Researcher: The target is a LuxR family two-component transcriptional regulator, possibly just one domain of it.

Target sequence: MRNKEHYALKQRHMSLTPREHEVLTLAISGMLNKQIAAELGVSEITVKVHRRRVMEKMQVRSVAELVRAVERLTNSQPAE

The binder is a nanobody, numbered sequentially along its chain rather than by an antibody scheme.

Starting sequence: EVQLVESGGGLVQAGGSLRLSCVASGITISNSVLAWYRQPPGNERDWVATIGIRGTYYADSVKGRFTVSRDNAKNTLYLQMNSLEPEDTATYYCWDVPRLIWGQGTLVTVSS

This is the structural model for those sequences.
């Protein structure tokens, strides 16, 4: 993987707030907004706002893309 | 050195039950977010169930039929699958979500 692409991805991930990071983790586990809200103890509306911000900051359009992006960041190897 | 190993897959008739196991090594699963995904033949991976800190969560297609659980003493995640249908045929994967570690998968085939 190219260092410049990895660095840019890392910067996008670092731009997430702590709550956005929690929402990211639960979203990539497959959970729906209502389920994430129950797990975090917040409103579904709060989750929808954070999830939208996560998708915008990470520059992805789907959970599948989000999973792939985070896998590239976390283990430094392409997801298969 | 962290590994997740699934087992318990096999051939089962429609209406039957099967329990999958996912044994973790190199990590302790007691406070992690763990998920089951499945990949039907020729299709992408679909979410099945997640066990978090506060509860368990299921895809609509399996709710009421599947139960996810963990046994902290055995460091093992389980998926109890009841009332199996041919559409449940897939390779099932466990996933440690924070560490992004997948198991190798275990094949479940449901015949009519």
């Amino acid at each position: 993987m190219r260092n410049k692409e990895h660095y840019a991805l890392k910067q996008r991930h670092m731009s997430l707030t702590p709550r956005e990071h929690e929402v990211l983790t639960l979203a990539i586990s497959g959970m729906l907004n209502k389920q994430i809200a129950a797990e975090l103890g917040v409103s579904e509306i709060t989750v929808k706002v954070h999830r939208r911000r996560v998708m915008e900051k990470m520059q992805v359009r789907s959970v599948a893309e989000l999973v792939r992006a985070v896998e590239r960041l976390t283990n430094s190897q392409p997801a298969e | 050195e962290v590994q997740l190993v699934e087992s318990g897959g096999g051939l089962v008739q429609a209406g039957g039950s099967l329990r999958l196991s996912c044994v973790a090594s190199g990590i302790t699963i007691s406070n992690s977010v763990l998920a089951w995904y499945r990949q039907p033949p020729g299709n992408e991976r679909d979410w099945v169930a997640t066990i978090g800190i506060r509860g368990t969560y299921y895809a609509d297609s399996v709710k009421g039929r599947f139960t996810v659980s963990r046994d902290n003493a055995k460091n093992t995640l389980y998926l109890q699958m009841n009332s199996l249908e041919p559409e449940d045929t897939a390779t099932y994967y466990c996933w440690d979500v924070p560490r992004l570690i997948w198991g190798q998968g275990t094949l479940v085939t449901v015949s009519s």

Where is the site?

Modeller: It spans the target's helical residues T25, L26, I28, S29, Q35, A38, E39 and the stretch from V67 to T74, along with loop residues G30, M31 and G41. The nanobody meets it with all three CDR loops and framework residues Y37 and W47. Every structure and outcome here is computed, not measured.

Researcher: Each trial modifies the best design so far, the reference. Do the nanobody mutations G55N and R99Y sacrifice binding strength?

Modeller: Yes, predicted strength drops. G55 in CDR2 hydrogen-bonds through its backbone to the target's E39, while R99 in CDR3 only grazes the target's T74. The variant has no reliable placement. The loop may need glycine's flexibility, but the pair cannot be separated.

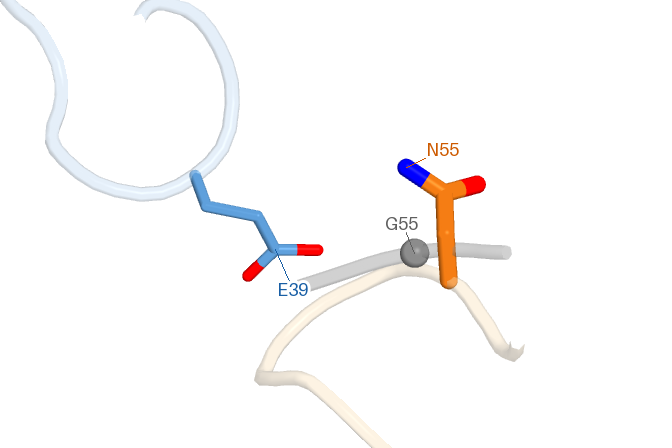
G55N beside the target's E39, with the old side chain gray, the new one orange and target residues blue. These views use one predicted model apiece and draw its polar contacts as dashes; the text counts only contacts that most of the models share.

Researcher: Is T50H with V97Y an improvement or a regression?

Modeller: A predicted regression. T50 in CDR2 hydrogen-bonds to the backbone of the target's S29 and touches M31. V97 in CDR3 nestles against the target's T25, I28 and S29. With rings at both positions the pose becomes uncertain, possibly through crowding.

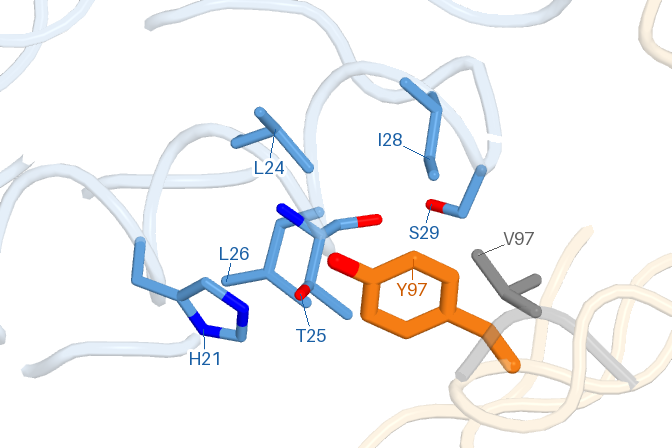
V97Y, overlaid on the earlier pose, near the target's T25, I28 and S29.

Researcher: Y57N: keep or toss?

Modeller: Toss; modelled binding worsens. Y57 in CDR2 lies against the target's M31, Q35 and E39 and hydrogen-bonds to E39. The variant finds no convincing pose. Asparagine can also form hydrogen bonds, but probably lacks the reach and broad surface.

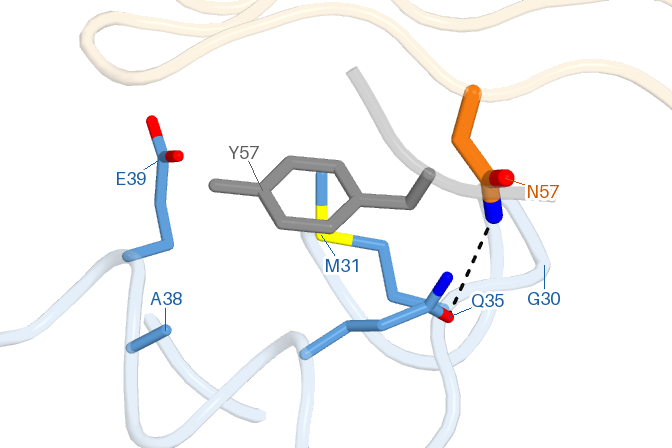
Y57N near the target's M31, Q35 and E39.

Researcher: True or false: R54K with R99K strengthens binding.

Modeller: False; predicted binding is essentially unchanged, so the reference stays. In CDR2, K54 retains arginine's backbone hydrogen bond and packing with the target's E39, but loses a bond to the backbone of E39. K99 gives up a marginal contact with T74. Both mutations preserve positive charge.

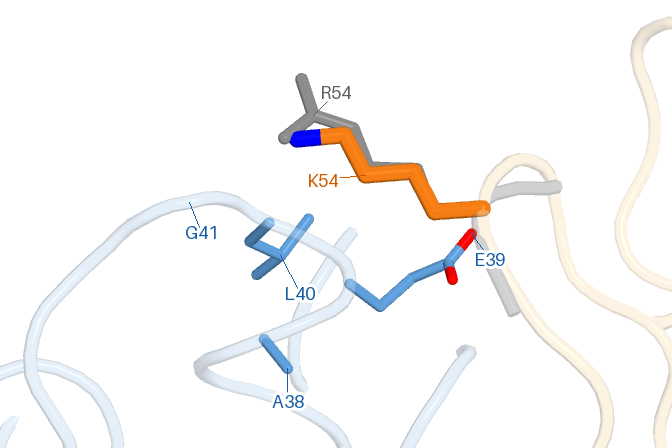
R54K near the target's A38, E39 and G41.

Researcher: Do T50Y and I53Y together cost binding strength?

Modeller: Yes, binding is predicted to weaken. Originally T50 bonds to the target's S29, and the backbone of I53 in CDR2 bonds to its E39. The variant cannot be placed with confidence. Either bulky tyrosine could disturb the loop's fit.

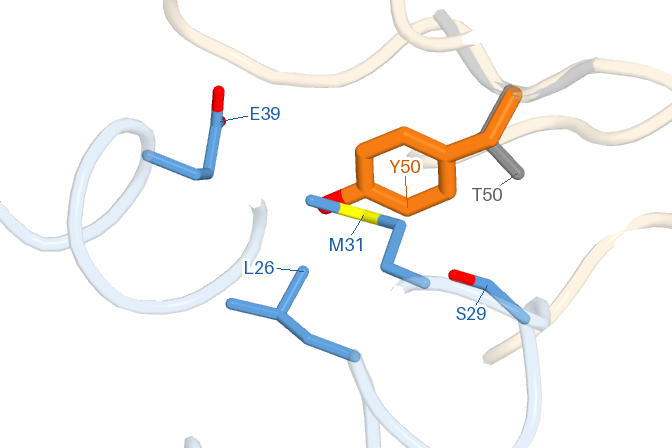
T50Y, overlaid on the earlier pose, near the target's S29 and M31.

Researcher: Is Y58F a step forward or back?

Modeller: Neither; it is computed to perform on par and is not carried forward. Y58 in CDR2 only brushes the target's Q35, and phenylalanine makes no lasting contact. Elsewhere, framework W102 gains contact with the target's E71. The tyrosine hydroxyl seems dispensable here.

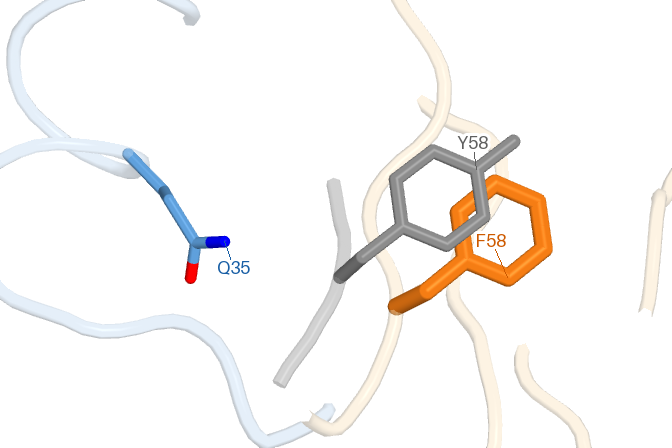
Y58F beside the target's Q35.

Researcher: Keep or toss T50V?

Modeller: Toss; predicted binding worsens, and the pose is unresolved. Valine is close to threonine in shape but has a methyl in place of the hydroxyl. That suggests the hydrogen bond to the target's S29 backbone matters, and shape alone is insufficient.

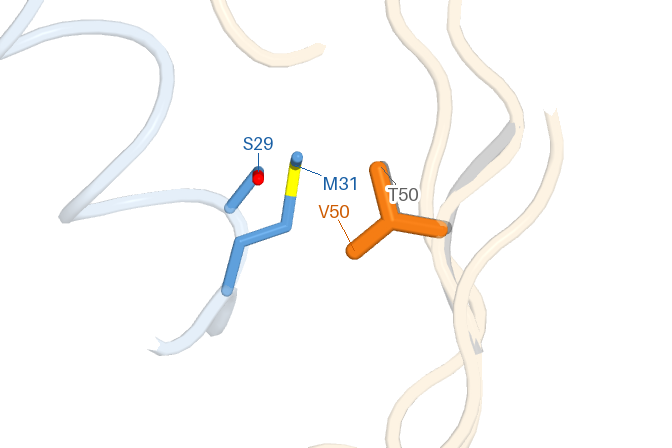
T50V, overlaid on the earlier pose, beside the target's S29 and M31.

Researcher: True or false: Y57H strengthens binding.

Modeller: False; modelled binding gets weaker, with no dependable pose. Histidine offers a ring and hydrogen bonding, but is smaller and more polar than tyrosine. It probably cannot both cover the target's M31 and Q35 and reach E39.

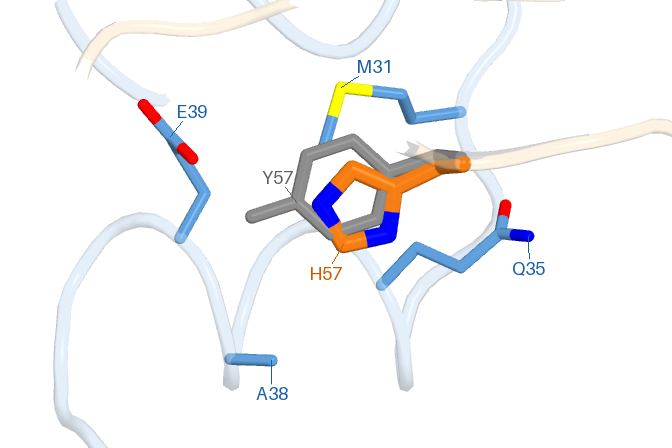
Y57H, overlaid on the earlier pose, near the target's M31, Q35 and E39.

Researcher: Do I53M and L100N sacrifice strength?

Modeller: No, predicted strength improves, and this becomes the reference. In CDR3, L100 rests against the target's V70 and T74, whereas N100 hydrogen-bonds to the V70 backbone and to T74. M53 only skims E39, where isoleucine has a backbone bond. The nanobody's Y37 also loses contact with S29, and its T50 with M31. An amide plausibly suits the polar groups around T74, but this trial cannot divide the credit.

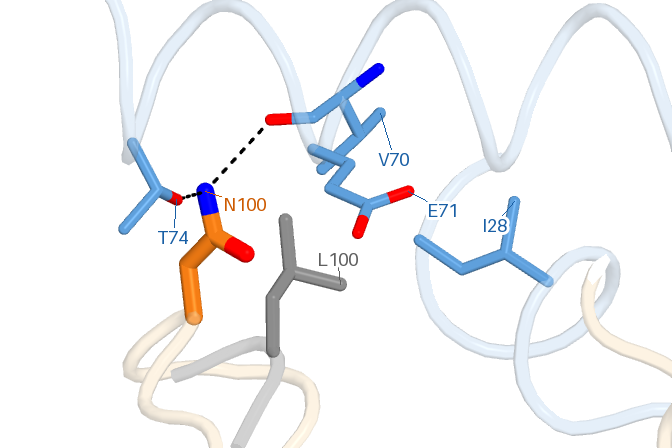
L100N near the target's V70, E71 and T74.

Researcher: Is R54K alone an improvement or a regression on this new reference?

Modeller: A predicted improvement, and it is carried forward. Both residues hydrogen-bond to the target's A38 backbone, bond through their own backbone to E39, and lie against E39. Those contacts do not explain the gain. The earlier neutral trial included R99K and had a different background.

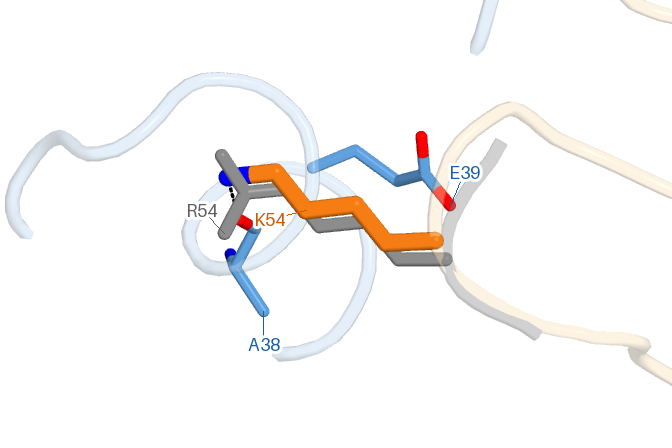
R54K beside the target's A38 and E39.

Researcher: M53I restores the original residue. Keep or toss?

Modeller: Toss; computed binding worsens. In this background both residues make a backbone hydrogen bond to the target's E39, so the contacts offer no reason. Unbranched methionine may suit the loop better, and the result hints that it contributes to the earlier paired gain.

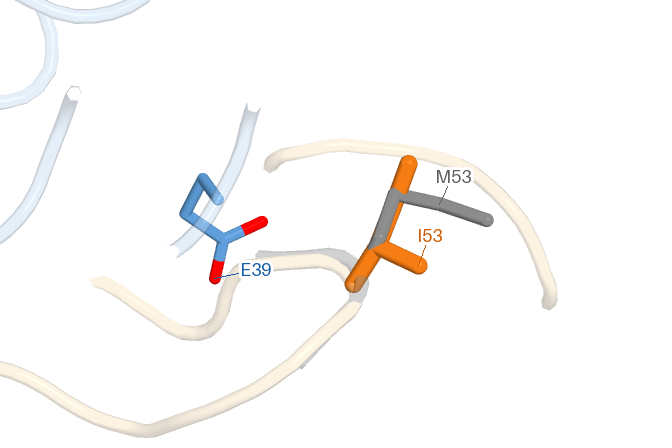
M53I beside the target's E39.

Researcher: True or false: T50L strengthens binding.

Modeller: False; predicted binding is far weaker, and no clear pose emerges. Leucine lacks the hydroxyl that threonine can offer the target's S29 backbone, and it adds bulk where space may be tight.

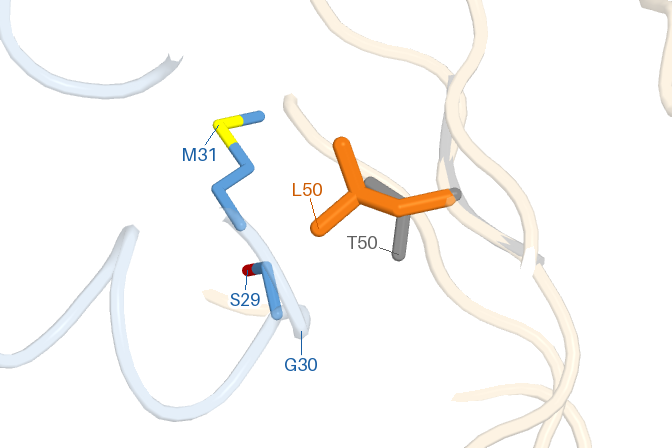
T50L, overlaid on the earlier pose, near the target's S29, G30 and M31.

Researcher: Do G55T and Y57W give up binding strength?

Modeller: Yes, a great deal in the prediction. The nanobody's G55 and Y57 both hydrogen-bond to the target's E39, and the variant has no trustworthy pose. Threonine restricts the backbone, while tryptophan enlarges the ring and removes the hydroxyl. Either could be responsible.

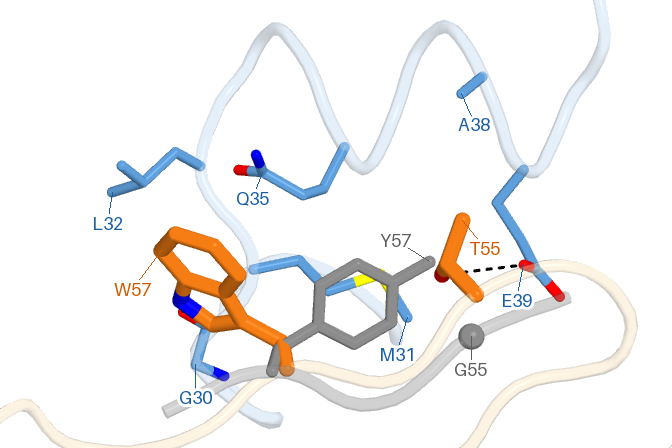
Y57W and G55T near the target's M31, Q35, A38 and E39.

Researcher: Is T50N with P98Q an improvement or a regression?

Modeller: A large predicted regression, with the placement left in doubt. T50 bonds to the target's S29, and P98 in CDR3 sits against its T25. Asparagine is polar but may be too long for that bond, and losing proline may loosen CDR3. Neither effect is isolated.

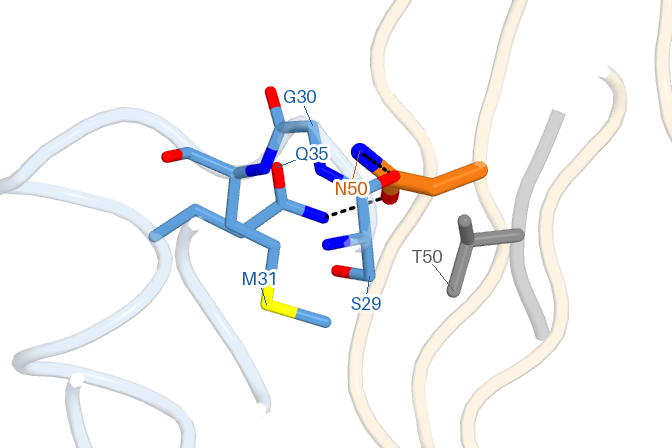
T50N near the target's S29, G30 and M31.

Researcher: W95Y: keep or toss?

Modeller: Toss; modelled binding is much worse. W95 in CDR3 covers a hydrophobic patch formed by the target's I28, V67 and V70. The variant has no settled pose. Tyrosine's smaller ring probably covers less of the patch while bringing a hydroxyl into nonpolar surroundings.

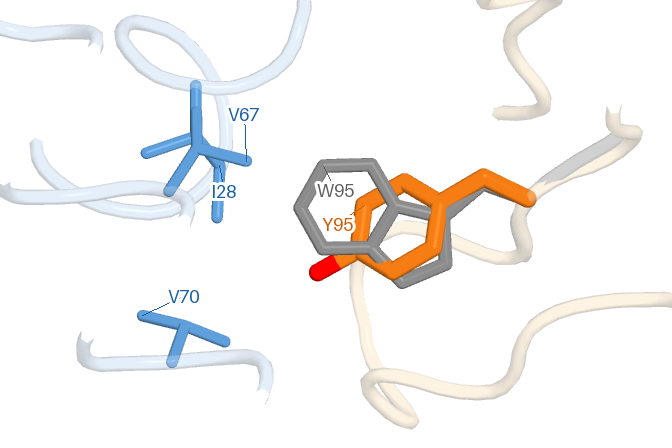
W95Y, overlaid on the earlier pose, near the target's I28, V67 and V70.

Researcher: True or false: V33F with Y57W strengthens binding.

Modeller: False; binding is predicted to fall sharply, and the pose is unreliable. V33 in CDR1 touches the target's L26, while Y57 spans its M31, Q35 and E39. Larger rings may not fit. Both variants containing Y57W fare badly, though each carries another mutation.

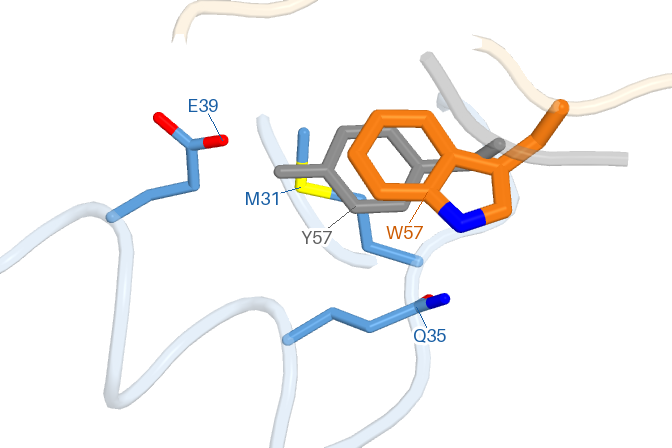
Y57W near the target's M31, Q35 and E39.

Researcher: Do V33L and T50Y sacrifice strength?

Modeller: Yes, the predicted loss is large, with no credible pose. The mutations add bulk where V33 meets the target's L26 and T50 meets its S29. Given the other results at position 50, tyrosine could account for the loss, so leucine's own effect is unknown.

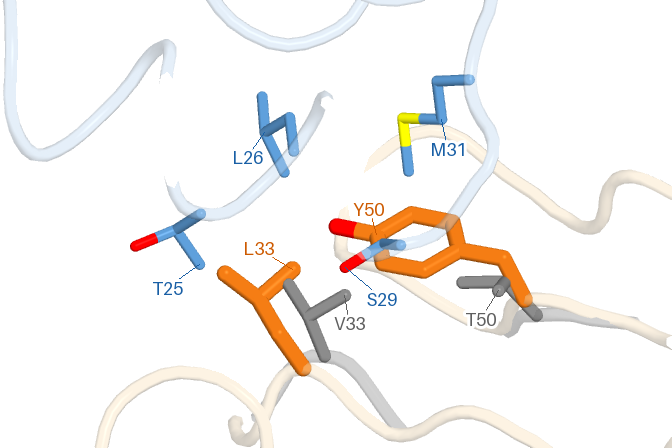
T50Y and V33L, overlaid on the earlier pose, near the target's T25, L26, S29 and M31.

Researcher: Is T50S with P98T an improvement or a regression?

Modeller: A large predicted improvement, making it the reference. S50 keeps threonine's contact with the target's S29 and the hydrogen bond to its backbone. T98 touches the target's T25 more lightly than proline, while the nanobody's V33 gains contact with T25. Keeping the hydroxyl with less bulk may allow a closer fit, but either mutation could drive the gain.

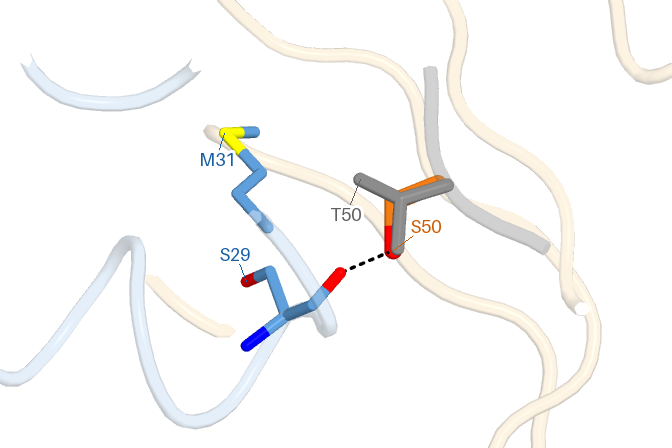
T50S beside the target's S29 and M31.

Researcher: Which design is best overall?

Modeller: That one, carrying T50S, I53M, R54K, P98T and L100N. It is predicted to bind far better than the start, with a confidently modelled interface that includes a salt bridge from framework R45 to the target's E71.

Final sequence: EVQLVESGGGLVQAGGSLRLSCVASGITISNSVLAWYRQPPGNERDWVASIGMKGTYYADSVKGRFTVSRDNAKNTLYLQMNSLEPEDTATYYCWDVTRNIWGQGTLVTVSS

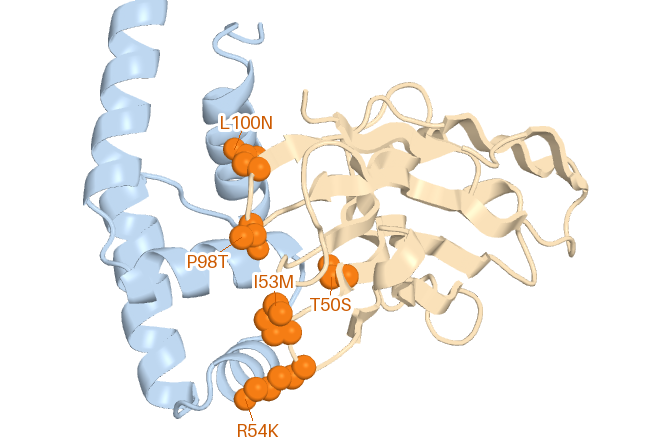
The whole final complex, with the target pale blue, the binder pale orange and side chains that differ from the start as orange spheres.

Researcher: What does this target want from a binder?

Modeller: The predictions favor a small, hydroxyl-bearing side chain at binder position 50, bonding to the target's S29 backbone. They favor tyrosine at 57 across the target's M31, Q35 and E39, and tryptophan at 95 over its I28, V67 and V70. Binder positions 53 to 55 hold E39 through their backbone, with methionine and lysine preferred at 53 and 54 and glycine retained at 55. Framework Y37 and W47, never varied, bond to the backbone of the target's I28 and S29.

The binder's T98 and N100 belong to favored pairs, so their individual value is uncertain. The predictions argue against nonpolar or larger residues at 50 and smaller ones at 57 or 95. Added bulk at 33, 55, 57 or 97 also looks risky, though that evidence comes only from paired mutations.